The target was an Amphi-Trp domain-containing protein from bacteria: MDREIVKRIVDEAREDESNLVVWDKRDTFTVEPKAEVSVEDEYLRVKMEDGKATVYVEYDAIYKLVVEKDRSSRPGTRAGFGATRG

The starting nanobody, numbered sequentially along its chain, was: QVQLVESGGGLVQAGGSLRLSCAVSGRTFDLYDVGWFRQAPGKEREFVAGIRWSGKILYVADSAKGRFTISRDNAKNSVYLQMDSLKPEDTALYYCAATDQPLGLRAGLPEAYAYWGQGTQVTVSS

All structures and binding outcomes here were computed by a structure prediction model, and none was measured experimentally.

The first mutant carried R52→H and Y59→W in the binder's CDR2. R52 had formed a salt bridge with target D24, and Y59 had rested against target V55. The pair came out behind the starting design in the prediction, with no dependable pose. Histidine is shorter than arginine and mostly uncharged, so it may have lost the bridge, but the bulkier tryptophan could also have contributed.

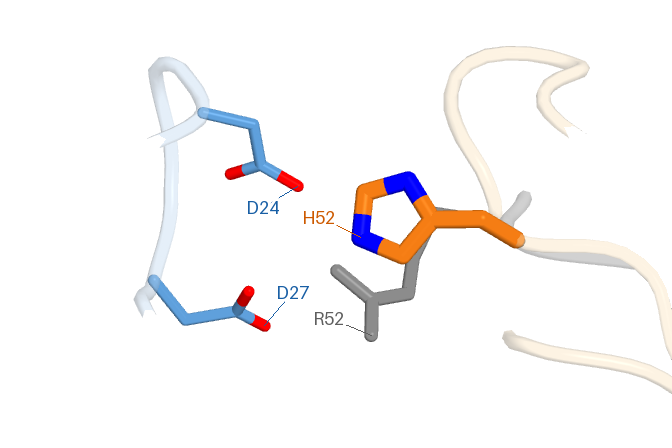
R52→H overlaid on the earlier pose near target D24 and D27, with the old side chain gray, the new one orange and target residues blue. Only one of the repeated predictions is pictured each time, with dashes for its possible hydrogen bonds; some don't hold up in repeat predictions, and the text doesn't count them.

K56→R in CDR2 was paired with A114→D in CDR3. K56 had made a backbone hydrogen bond with target E58 and a salt bridge with D60, its side chain lying along the target's E58, D60 and A61. A114 had no steady contact. This mutant ranked lower, and the model could not place it reliably. Arginine preserves the charge, so its broader tip or the added aspartate may have been responsible.

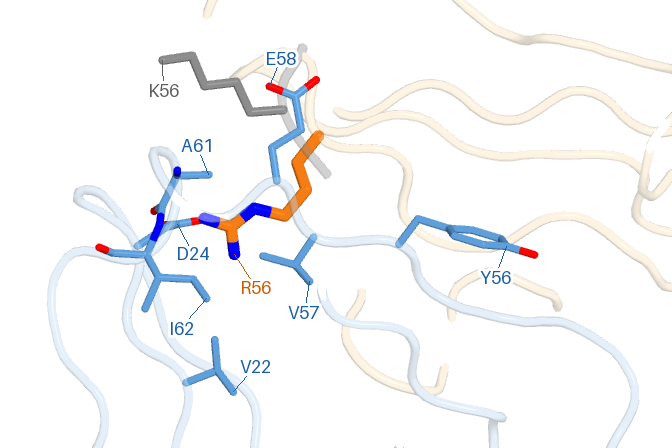
K56→R overlaid on the earlier pose, with target residues including E58 and A61.

I57→D changed a CDR2 residue that had nestled against target D24 and V57. The prediction put it behind the starting design and left its docking uncertain. A carboxylate here would probably be repelled by target D24 and make a poor neighbor for the valine.

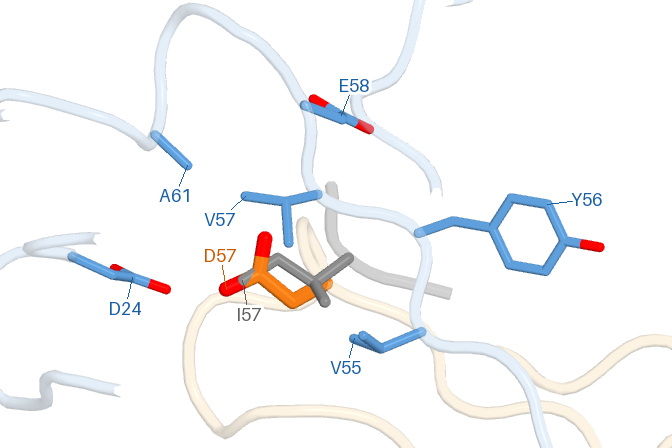
I57→D among target residues including D24, V57 and E58.

R52→N altered only the CDR2 arginine paired with target D24. It ranked lower, without a well-defined complex. Asparagine can form hydrogen bonds, but it probably lacked the reach and positive charge that this acidic spot favored.

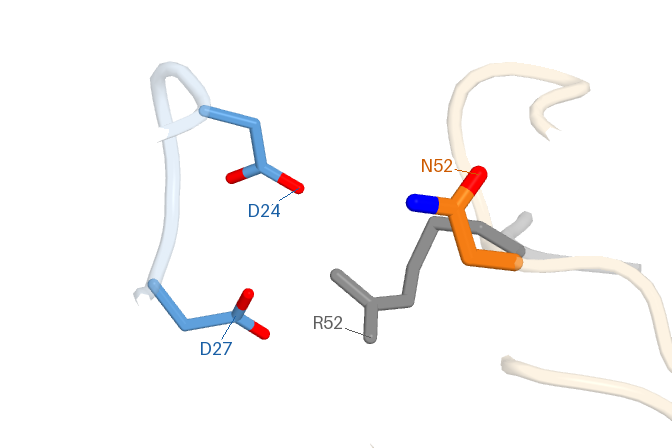
R52→N overlaid on the earlier pose beside target D24 and D27.

I57→S put a small, neutral side chain where the CDR2 isoleucine had met target D24 and V57. It came out ahead in the prediction and became the running best. The serine only grazed target Y56, V57 and A61, and binder L58 lost its packing against target Y56. In CDR1, however, D33 gained a salt bridge with target R26. Like charges also drew close, binder D33 to target D27 and binder R52 to target R26. The benefit may have come from a small resettling of the interface, since the serine's own contacts did not explain it.

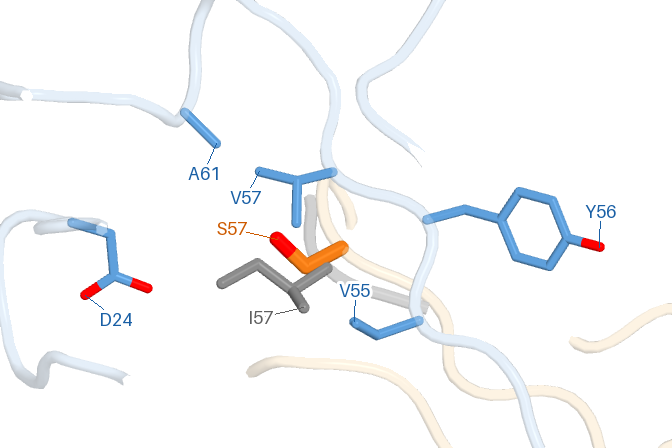
I57→S with target D24, V55, Y56, V57 and A61.

On the S57 background, K56→R was combined with L58→P. These CDR2 residues had hydrogen-bonded backbone to backbone with target E58 and Y56, respectively, and K56 had also touched the target's E58, D60 and A61. The mutant fell far behind, and no trustworthy pose emerged. Proline has no backbone NH and fits poorly in paired strands, which made it a plausible cause, though the arginine could have shared the blame.

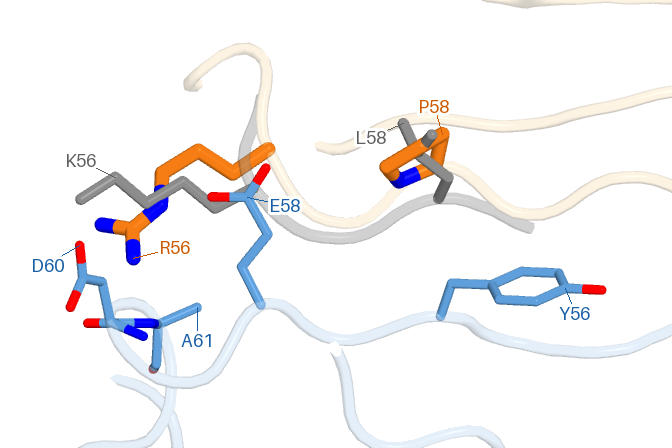
K56→R and L58→P overlaid on the earlier pose, with target Y56, E58, D60 and A61.

D33→F in CDR1 came with L105→W in CDR3. D33 had bridged to target R26 while sitting near D27, and L105 had leaned on target F29. Together the mutations ranked far lower than the running best, leaving the binder's position unresolved. Phenylalanine could not keep the salt bridge, and tryptophan may have been too large for the leucine's place.

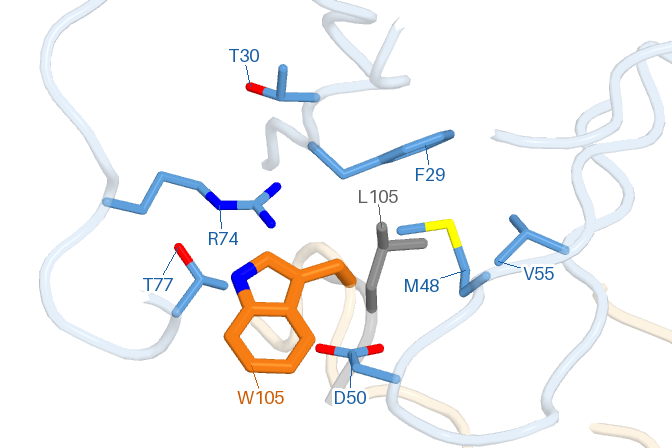
L105→W with target residues including F29, M48 and V55.

Another mutant joined D100→P and L105→A, both in CDR3. D100 had only brushed target R26, while L105 had supplied the hydrophobic contact with target F29. It came out behind, and its predicted placement was unreliable. Alanine would offer F29 less surface, and proline might have bent the loop, but their effects could not be separated.

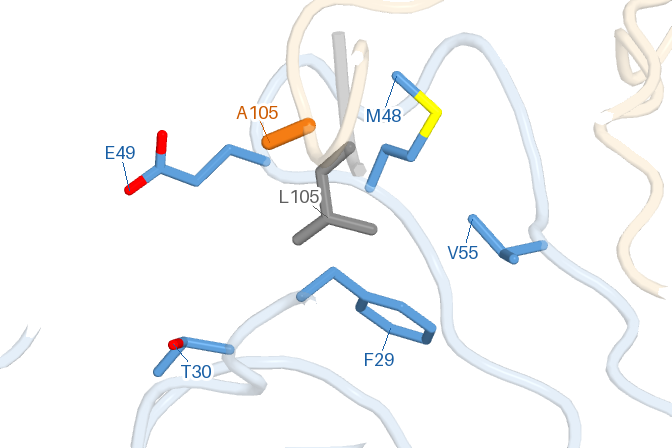
L105→A with target residues including F29, M48 and V55.

S57→I restored the original CDR2 residue, alongside A114→D in CDR3. The serine had lightly touched target Y56, V57 and A61, and the alanine had no lasting contact. This combination ranked far lower, with no credible pose. It amounted to the starting design plus D114, so it gave up the serine's earlier gain. An extra acid may also have been unfavorable, although no contact showed why.

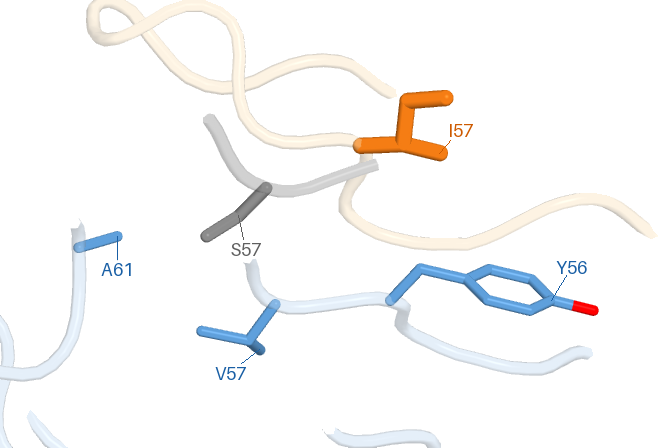
S57→I overlaid on the earlier pose near target Y56, V57 and A61.

D100→E and L103→I were conservative changes in CDR3. D100 had been in marginal contact with target R26, and the backbone of L103 had hydrogen-bonded to target D27. The prediction ranked the mutant lower and did not settle on a complex. The contacts gave no clear explanation, though a longer acid or a β-branched isoleucine might have disturbed the loop.

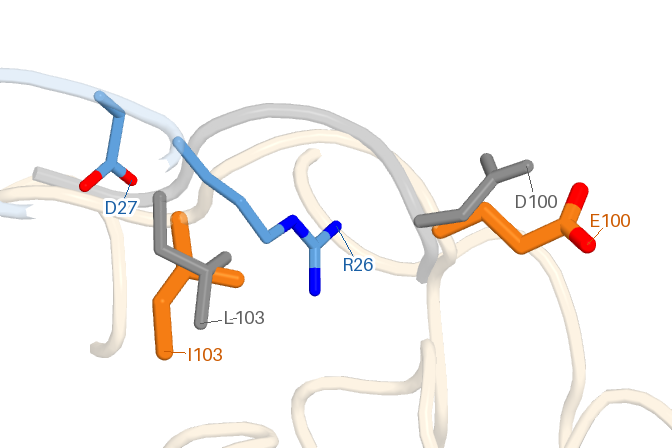
D100→E and L103→I beside target R26 and D27.

Y59→L replaced a CDR2 ring that had lain against target M48 and V55. It came out behind the running best, with its docking in doubt. Leucine is hydrophobic too, so this patch seemed to favor something more specific, perhaps the tyrosine's reach and flat face.

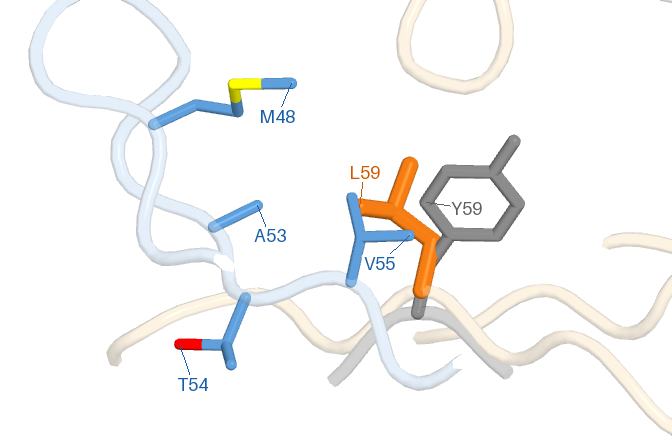
Y59→L with target M48, A53, T54 and V55.

P102→K changed a CDR3 proline that had sat against target D27. The mutant ranked lower and lacked a convincing pose. Lysine could in principle pair with D27, but it would also bring a positive charge near target R26, and the loop may have relied on proline's rigidity.

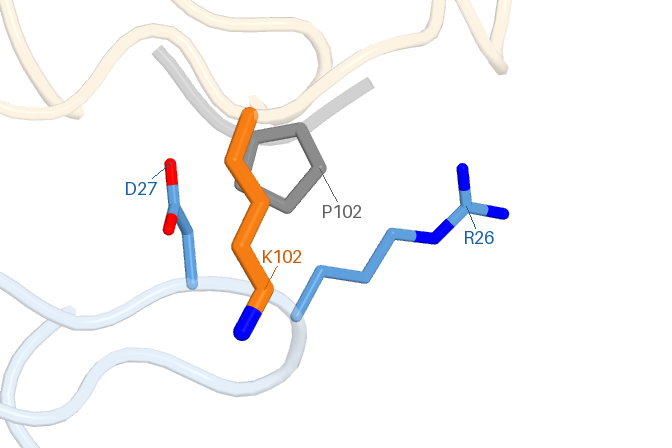
P102→K beside target R26 and D27.

R52→G removed the CDR2 side chain that, in the running best, bridged to target D24 and D27 while lying near R26. The prediction placed it behind and could not fix its orientation. As with histidine and asparagine, the likely cost was the loss of a long, positive side chain, which apparently outweighed any relief from repulsion by R26.

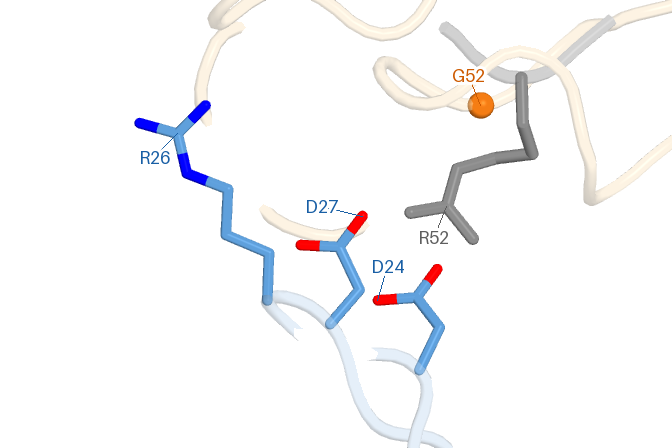
R52→G with target D24, R26 and D27.

D33→Y in CDR1 was tried with L58→I in CDR2. D33 had paired with target R26 close to D27, and L58 had made a backbone hydrogen bond with target Y56. This mutant ranked lower, and its pose was uncertain. Isoleucine could in principle keep the backbone bond, so the missing aspartate was the likelier cause, though neither mutation was isolated here.

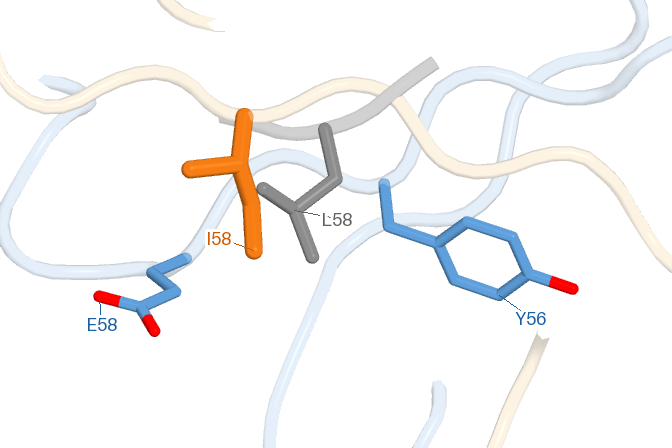
L58→I near target Y56 and E58.

S54→N and L58→Y both lay in CDR2. S54 had no consistent contact, and L58 had held target Y56 only through the backbone. The mutant came out far ahead in the prediction, and both mutations entered the running best. Y58 kept the backbone bond and added side-chain packing against target Y56, while N54 just reached target D24 and A61. Contact between the aromatic rings was a plausible source of the gain, but the asparagine's share remained unknown.

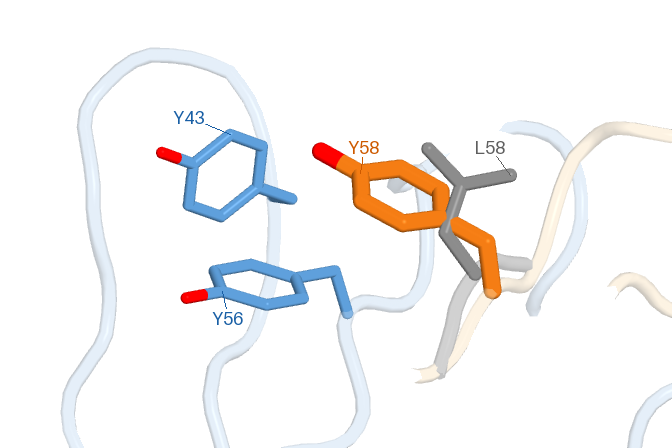
L58→Y with target Y43 and Y56.

D33→L was made on the N54, S57, Y58 background, where the CDR1 aspartate still bridged to target R26 near D27. It ranked far lower. The leucine found no steady partner, binder Y32 came to rest on target D27, and binder R52 no longer sat close to target R26. This single mutation suggested that the salt bridge was worth more than the like-charge repulsions that came with it.

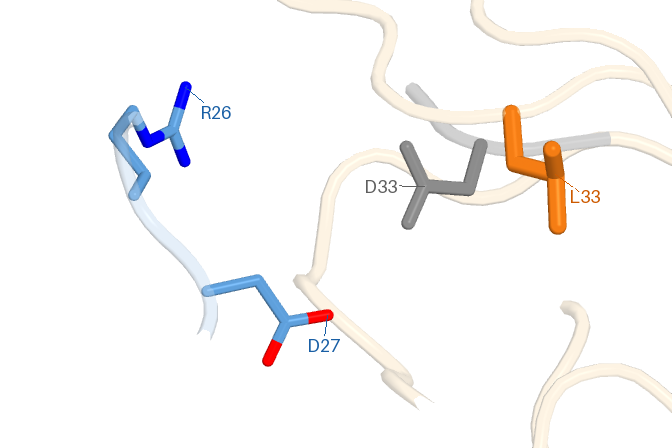
D33→L beside target R26 and D27.

D33→Y in CDR1 was next combined with L105→S in CDR3, replacing the partners of target R26 and F29, respectively. The mutant came out far behind. Its pose shifted, with Y33 touching and hydrogen-bonding to target D27, and S105 making a backbone bond with target G82. Binder Y32 met target R26, S57 hydrogen-bonded to target D24, and the L103 backbone bonded to target D27. Meanwhile, binder L31 and W53 lost their contacts with target R26, and R52 lost its bridge to target D27. The new contacts apparently could not replace the lost charge pairs and hydrophobic packing.

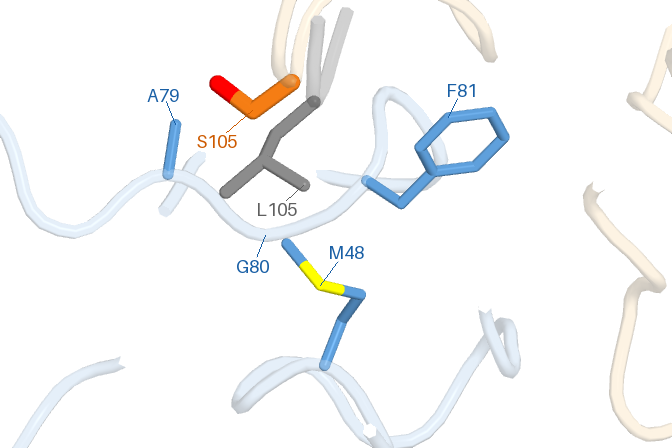
L105→S with the old binder overlaid on the new pose, near target M48, A79, G80 and F81.

D33→Y was also paired with Y58→F. The CDR1 aspartate had bridged to target R26, and the CDR2 tyrosine had engaged target Y56 through both ring and backbone. The prediction ranked this mutant far lower and offered no secure placement. Phenylalanine retained the ring, whereas every replacement of D33 had appeared in a lower-ranking mutant, which pointed to the lost salt bridge.

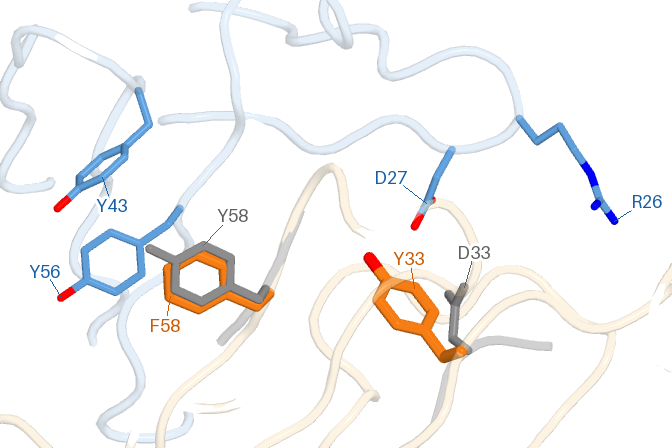
Y58→F and D33→Y with target R26, D27, Y43 and Y56.

S57→I and Y58→F changed adjacent CDR2 residues. S57 had skimmed target Y56, V57 and A61, and Y58 had lain against target Y56 while bonding to its backbone. The mutant came out ahead and became the running best. I57 made fuller contact with target D24, V57 and A61. F58 kept the backbone bond and touched both target Y43 and Y56, and binder L109 gained contact with target D50. Added packing probably helped, though neither mutation could be credited alone. Since serine had earlier outranked isoleucine, the preference at position 57 may have depended on its neighbors.

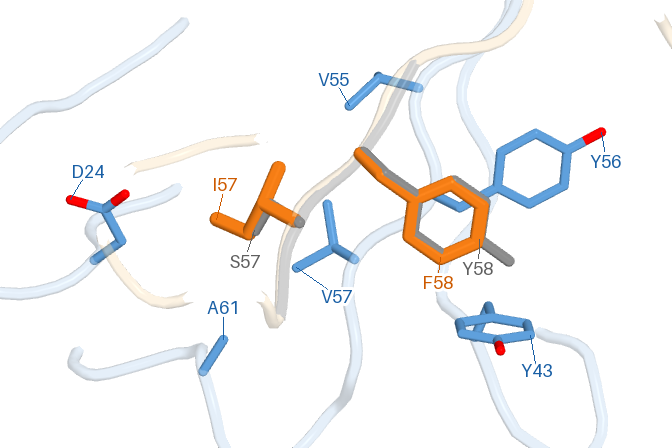
Y58→F and S57→I with target residues including D24, Y43, Y56, V57 and A61.

That mutant was the overall best. It differed from the start only by S54→N and L58→F, ranked far higher, and had a confidently predicted interface.

Its sequence was: QVQLVESGGGLVQAGGSLRLSCAVSGRTFDLYDVGWFRQAPGKEREFVAGIRWNGKIFYVADSAKGRFTISRDNAKNSVYLQMDSLKPEDTALYYCAATDQPLGLRAGLPEAYAYWGQGTQVTVSS

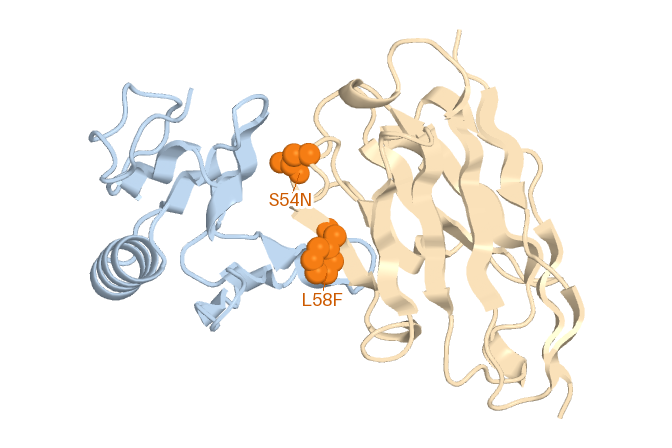
The final complex, with the target pale blue, the binder pale orange and the side chains that differ from the start shown as orange spheres.

The predictions favored a binder whose CDR2 and adjoining framework ran along the target's edge from K52 to E58, with backbone bonds from binder K56, F58, V60 and D62. They favored an aromatic ring at binder position 58, against target Y56 and Y43, and tyrosine at 59, against target M48 and V55. Position 57 accommodated serine or isoleucine, depending on context, while aspartate ranked lower.

Around the target's charged D24, R26 and D27, the predictions favored complementary charges: arginine at binder position 52 for the aspartates, and aspartate at 33 for the arginine. In CDR3 they favored keeping P102 against target D27 and, less certainly, L105 against target F29 and M48, since that leucine was only changed alongside other residues. Binder K56 and D62 also kept salt bridges to target D60 and K47 in the final model.

The changes to avoid, by these predictions, were removing the charge at binder position 33 or 52, an acid at 57, leucine at 59 and lysine at 102. Proline at 58, arginine at 56 and aspartate at 114 were also suspect, though each appeared only in combination.